User: Which surface of 6,7-dimethyl-8-ribityllumazine synthase does this 68-residue minibinder cover?

Target: MAIFEGSFTTASNLKVGIVVARFNDLITNKILSGCLDCLKRHGLDTSETSETLDIVWVPGSFELPIAAKTLLKKSNYDVLISLGAVIRGETSHYDVVISEASKGIAQVSYDYDVPIIFGVLTTDSMQQALERAGIKNNLGWNYALQAIEMGSLIKNLN

Starting binder: SEEIERRLEELNAEYNRLKEDYYRTKRELKEGGVSREEYERKKRQYEKVKEALAKIIKEAEEELLASQ

Predicted starting complex, target first:
Amino acid sequence: MAIFEGSFTTASNLKVGIVVARFNDLITNKILSGCLDCLKRHGLDTSETSETLDIVWVPGSFELPIAAKTLLKKSNYDVLISLGAVIRGETSHYDVVISEASKGIAQVSYDYDVPIIFGVLTTDSMQQALERAGIKNNLGWNYALQAIEMGSLIKNLN
Amino acid sequence: SEEIERRLEELNAEYNRLKEDYYRTKRELKEGGVSREEYERKKRQYEKVKEALAKIIKEAEEELLASQ
């Protein structure tokens, strides 16, 4: 029996791409900040001159899959992180948009054999989003941890 | 609180709308489709609501930290 797990000490060996939605950017900037902090503390170069980290901004969560696909066509990434924030209204059309974004990200991941972390917050209120993107509890940190784990796992299995 | 959430939702909706207007107008300015005066007016509207939203977000975060 062989057991395979990702590594958290080899993030400096990873090339990471982040696609992030500008809609609700006061929230998505907080999420992104958590991602960058986690990546930096695990040894990835997050400076403006980094050759192992690229960040792409798109208008909204619906555009995340096409941006991820385009990024993967351009360069070899070990893992992508997709970030967005959608505050649910009283209608179901926001649920449909999130479903299409998640399905599109999953399809791109499978098509290119590259893990893509789905970090789109879906909350019922702005305060819930702030709780999850806050200084104490920032899901961006967890998304970056997942990216390090999955990027290193897939890289090791190849 | 419900009052802070209502204000957050109202300001956030206005912010996202004005942001869309601003980015569209900025692109049209580059292409010669609007005057610099119209662009500057949209930019001021956007920045004003962005600042207001940032302030209420900070108030909401302070309330969250103070709760237990």

Advisor: Its two helices lie mainly across target residues Arg22 to Lys30 and Ser125 to Lys136, where the nonpolar Leu26, Met126 and Leu130 sit among polar and charged side chains. All structures here, and all gains, losses and neutral outcomes, are computational estimates rather than measurements. Each trial is compared with the parent, the best design up to that point.

User: What does L65R do?

Advisor: L65R is predicted to be tolerated, with no gain, so the parent stays. Near the end of helix 2, the binder's Leu65 rests against target Lys136, whereas arginine only grazes target Ile135. The leucine's contact seems dispensable.

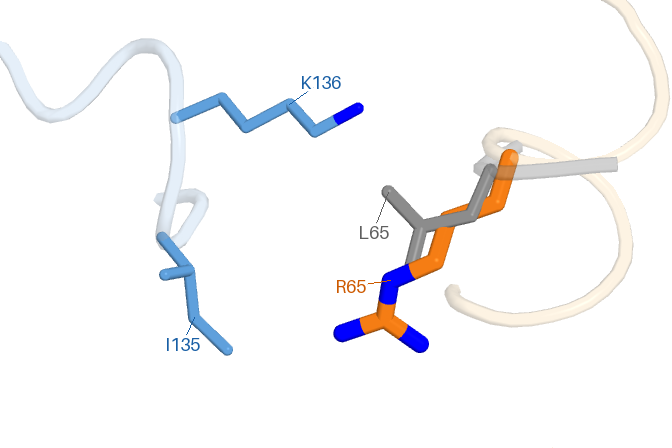
L65R beside target Ile135 and Lys136, with the old side chain gray, the new one orange and target residues blue. Dashes in these pictures mark polar contacts in a single prediction; a bond that most other predictions lack is treated as absent in the text.

User: And E5Q?

Advisor: E5Q is expected to reduce affinity and is dropped. Glu5, in binder helix 1, lies against target Ser125, Met126 and Gln127, hydrogen-bonding to the backbone of the latter two and to the Gln127 side chain. The variant cannot be placed reliably, but a neutral amide may replace a carboxylate poorly beside backbone NH groups.

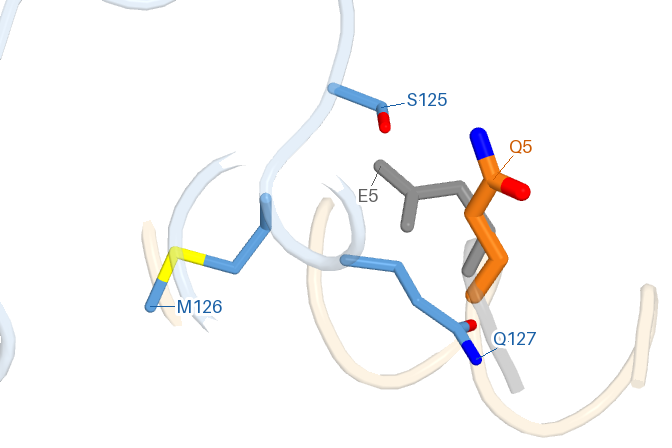
E5Q with target Ser125, Met126 and Gln127.

User: How does L53M fare?

Advisor: L53M is computed to be unfavorable. The binder keeps Leu53, in helix 2, which sits against target Leu26. Branched leucine may fit there better than flexible methionine, though the variant's pose is uncertain.

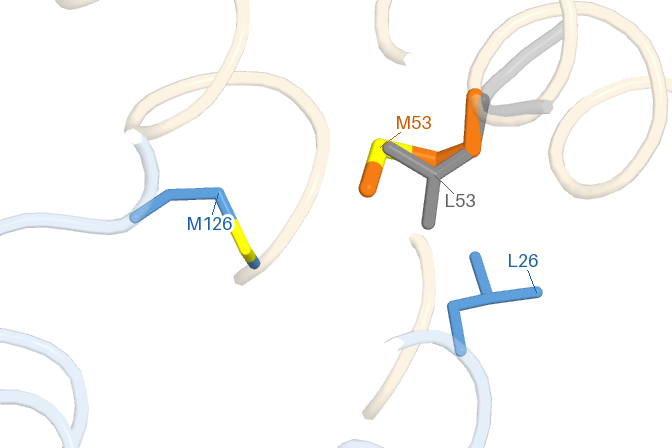
L53M with target Leu26 and Met126.

User: What about A54R+E61P?

Advisor: A54R+E61P is predicted to be severely damaging and is discarded. In binder helix 2, Ala54 has no lasting target contact, while Glu61 forms a salt bridge with target Lys30. No dependable pose emerges. Proline removes the charge and probably distorts the helix, but this trial cannot separate the two changes.

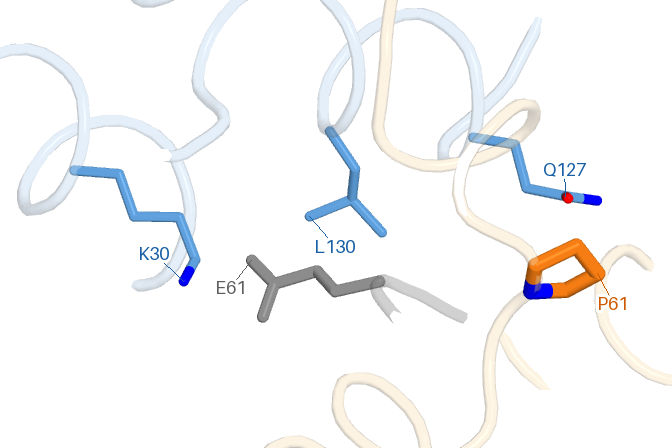
E61P, laid onto the parent's pose, with target Lys30, Gln127 and Leu130.

User: And E5H+Y23Q?

Advisor: E5H+Y23Q is expected to reduce affinity, so neither stays. The binder's His5 still bonds to target Gln127 but lacks glutamate's backbone bonds, and Gln23, also in helix 1, loses tyrosine's packing against target Arg22. Binder Ser1 and Asn16 lose hydrogen bonding too, and new contacts from binder Leu8, Glu9 and Asn16 apparently fail to compensate.

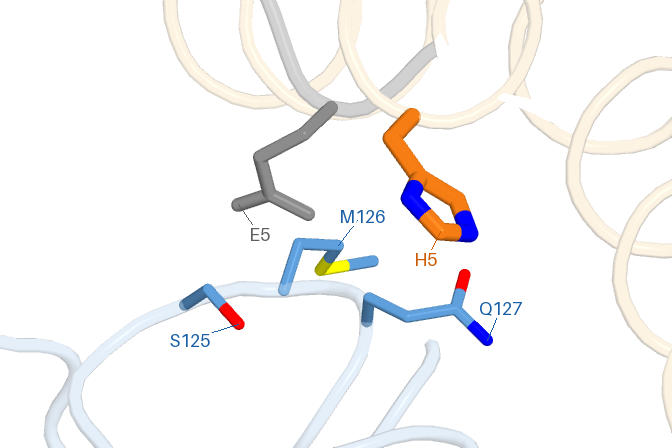
E5H with target Ser125, Met126 and Gln127.

User: What happens with K50F?

Advisor: K50F is computed to be about neutral and is not adopted. Lys50, in binder helix 2, just brushes target Leu26, and phenylalanine finds no stable partner. The binder also sits differently, making the local effect hard to read.

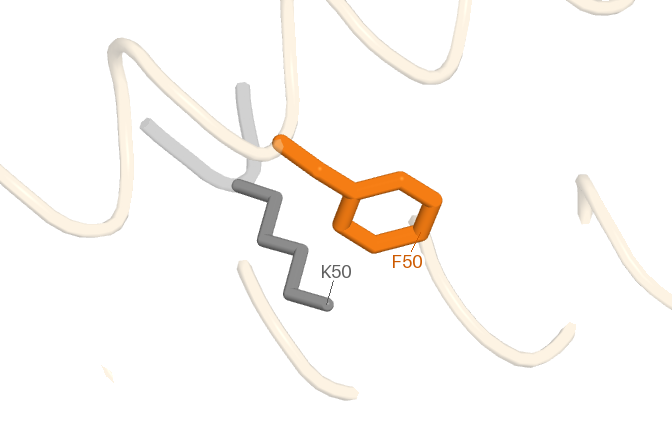
K50F, with the parent laid onto the new pose and no target residue near enough to draw.

User: What about N16I+L64S?

Advisor: N16I+L64S is expected to reduce affinity sharply, and the parent stands. In binder helix 1, Asn16 touches target Phe23 and hydrogen-bonds to the backbone and side chain of target Asn24. In helix 2, Leu64 lies against target Leu130 and Glu131. Isoleucine's side chain cannot hydrogen-bond and serine offers little nonpolar surface, so either could be responsible; the variant has no trustworthy pose.

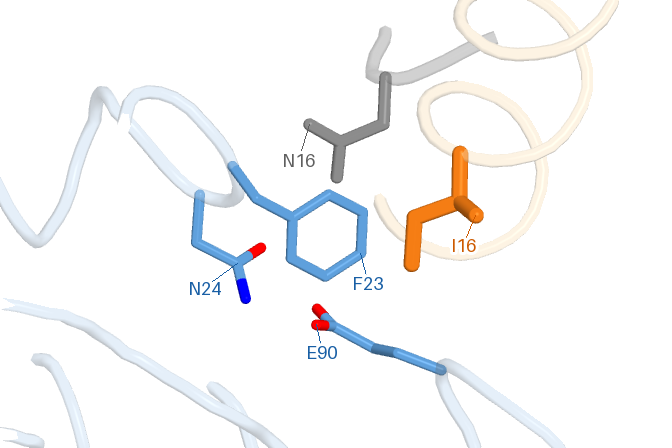
N16I with target Phe23, Asn24 and Glu90.

User: And E61W?

Advisor: E61W is computed to be strongly unfavorable and is dropped. With the pose unresolved, the cause could be added bulk or the missing salt bridge to target Lys30. Both variants that replace the binder's Glu61 fare badly, which suggests the charge matters.

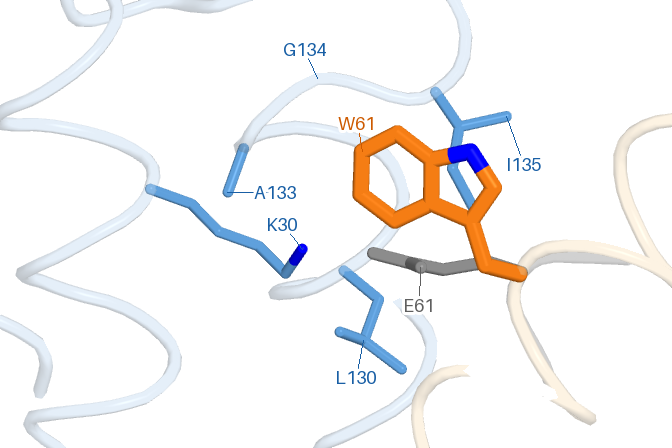
E61W with target Lys30, Leu130 and Ile135.

User: What does E9R do?

Advisor: E9R is predicted to be advantageous, and this variant becomes the parent. Glu9, in binder helix 1, has no persistent partner, whereas arginine hydrogen-bonds to the backbone of target Arg88 and Asp124. Its long side chain ends in donors suited to carbonyl oxygens, which plausibly outweighs binder Glu5 no longer packing against target Gln127.

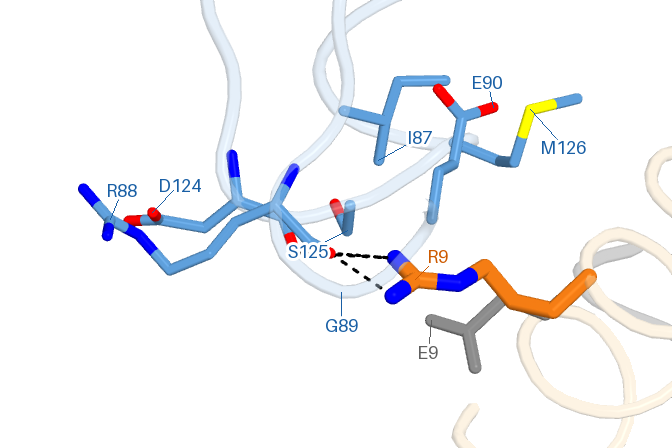
E9R with target Ile87 to Glu90 and Asp124 to Met126.

User: How about I4M+E47L?

Advisor: I4M+E47L is expected to enhance affinity, and both changes are carried forward. In binder helix 1, Ile4 scarcely reaches target Gln127, while the longer methionine settles against it. Position 47, in helix 2, makes no consistent target contact as either residue. The new packing is a possible explanation, but neither change is tested alone.

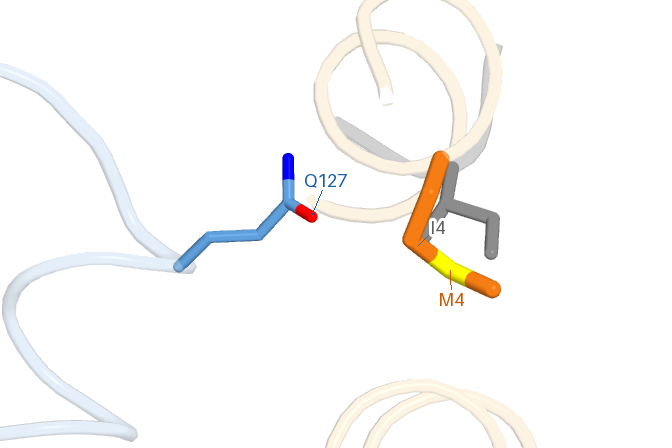
I4M with target Gln127.

User: And K42R?

Advisor: K42R is predicted to be tolerated without benefit, leaving the parent unchanged. This helix 2 position keeps its positive charge, and neither side chain steadily engages the target.

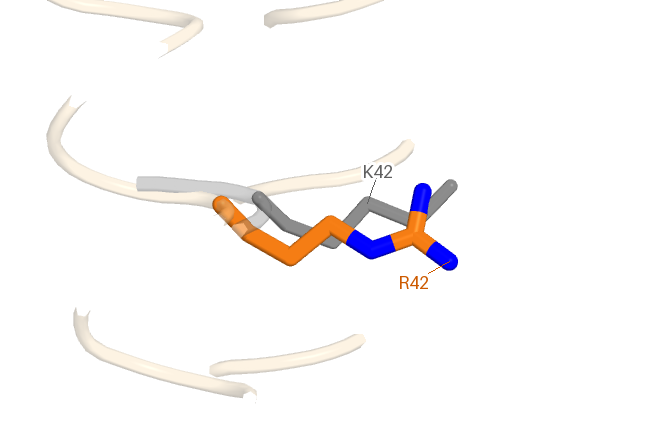
K42R, with no target residue within drawing range.

User: What comes of S1T?

Advisor: S1T is computed to be unfavorable, so serine stays at the binder's N-terminus. Either residue makes a backbone hydrogen bond to target Gln127. Farther away, binder Leu64 loses target Leu130, binder Glu61 and Leu65 meet target Ile135, and binder Gln68 meets target Lys136. These mixed shifts do not clearly explain the result.

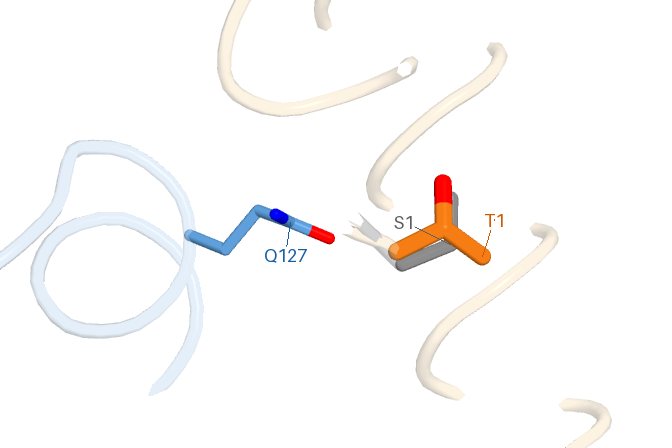
S1T with target Gln127.

User: What about E5H+K19R?

Advisor: E5H+K19R is predicted to be highly damaging and is discarded. The binder's His5 loses glutamate's hydrogen bonds and only skims target Gln127, which also loses binder Ser1, Met4 and Leu8 while gaining Leu64. Along helix 1, Arg19 retains lysine's salt bridge to target Asp25 and bond to the target Arg22 backbone, but puts its charge near that arginine's. Both the disruption and the repulsion may contribute.

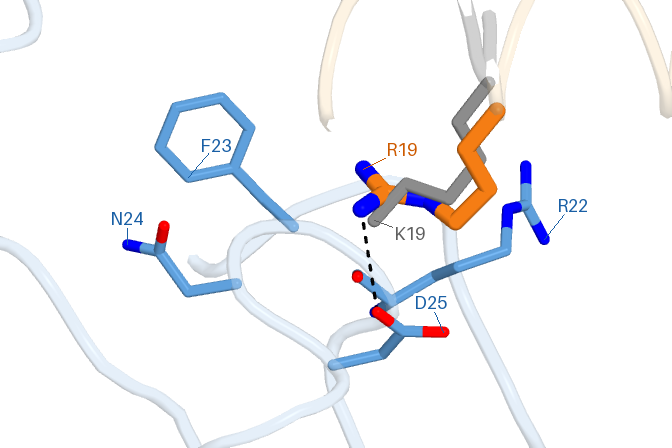
K19R with target Arg22, Phe23, Asn24 and Asp25.

User: How does Y15R fare?

Advisor: Y15R is expected to reduce affinity greatly and is not kept. Tyr15, in binder helix 1, hydrogen-bonds to target Asp25 and lies against both it and target Leu26. Arginine forms a salt bridge with Asp25 but gives up the packing, while binder Asn16 and Lys19 lose their hydrogen bonds to target Asn24 and Arg22, respectively. The ring may help seat this whole stretch.

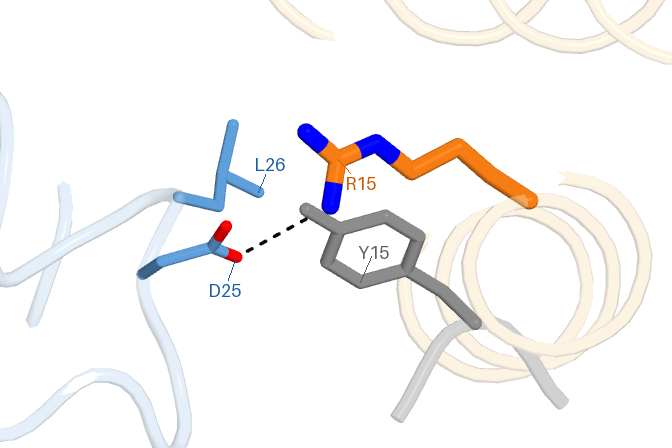
Y15R with target Asp25 and Leu26.

User: And N12T?

Advisor: N12T is computed to be very unfavorable, so the binder keeps Asn12. In the parent, this helix 1 residue hydrogen-bonds to target Asn24 and Glu90 and touches target Met126. The variant's placement is uncertain, but the shorter, branched threonine probably cannot span those partners.

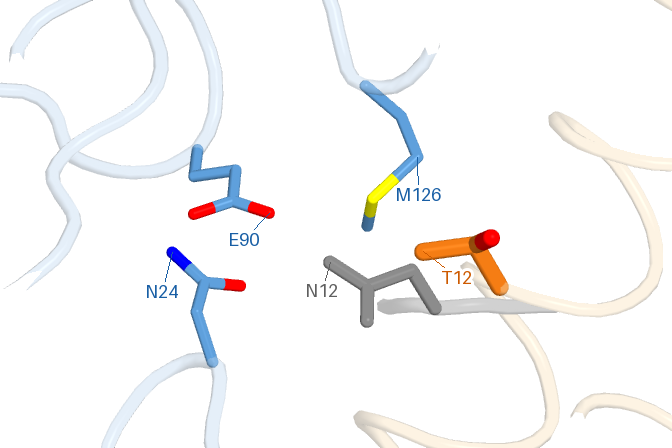
N12T with target Asn24, Glu90 and Met126.

User: What does K19S do?

Advisor: K19S is predicted to be advantageous and joins the parent. The binder's Lys19 lies against target Arg22 and Asp25, bonding to the former's backbone and pairing with the latter's charge. Serine merely grazes Arg22, while binder Lys50 now rests on target Leu26. Removing a positive charge near Arg22 might help, consistent with the K19R trial, but the contacts alone do not settle why.

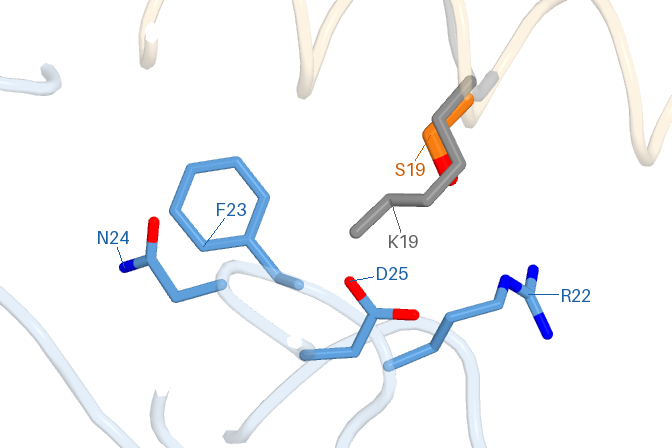
K19S with target Arg22, Phe23, Asn24 and Asp25.

User: Which design is best overall?

Advisor: The one carrying I4M+E9R+K19S+E47L is computed to be far more favorable than the start, with a confidently predicted interface.

Final binder: SEEMERRLRELNAEYNRLSEDYYRTKRELKEGGVSREEYERKKRQYLKVKEALAKIIKEAEEELLASQ

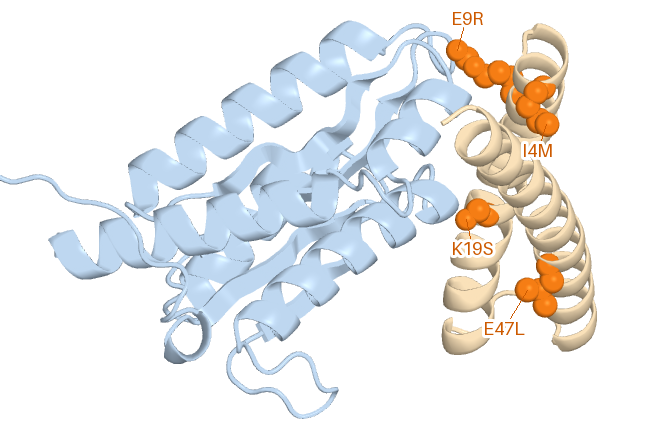
The final complex, with the target pale blue, the binder pale orange and side chains that differ from the start as orange spheres.

User: What does this target want from a binder?

Advisor: The predictions favor a helix 1 that hydrogen-bonds to the target's backbone and polar side chains. That means a carboxylate at binder position 5 for target Met126 and Gln127, arginine at 9 for target Arg88 and Asp124, and asparagine at 12 for target Asn24 and Glu90. Tyrosine at 15 suits target Asp25 and Leu26, and small, neutral serine is preferred to lysine at 19. On helix 2, they favor leucine at 53 against target Leu26 and glutamate at 61 opposite target Lys30. Binder Met4, Asn16, Tyr23 and Leu64 also look useful, though that evidence comes from paired changes.

They argue against threonine at binder position 1, tryptophan or probably proline at 61, and trading the ring at 15 for a salt bridge. Even similar side chains at 5, 12 and 53 are predicted to be damaging, so those positions appear to need a close match in both shape and chemistry.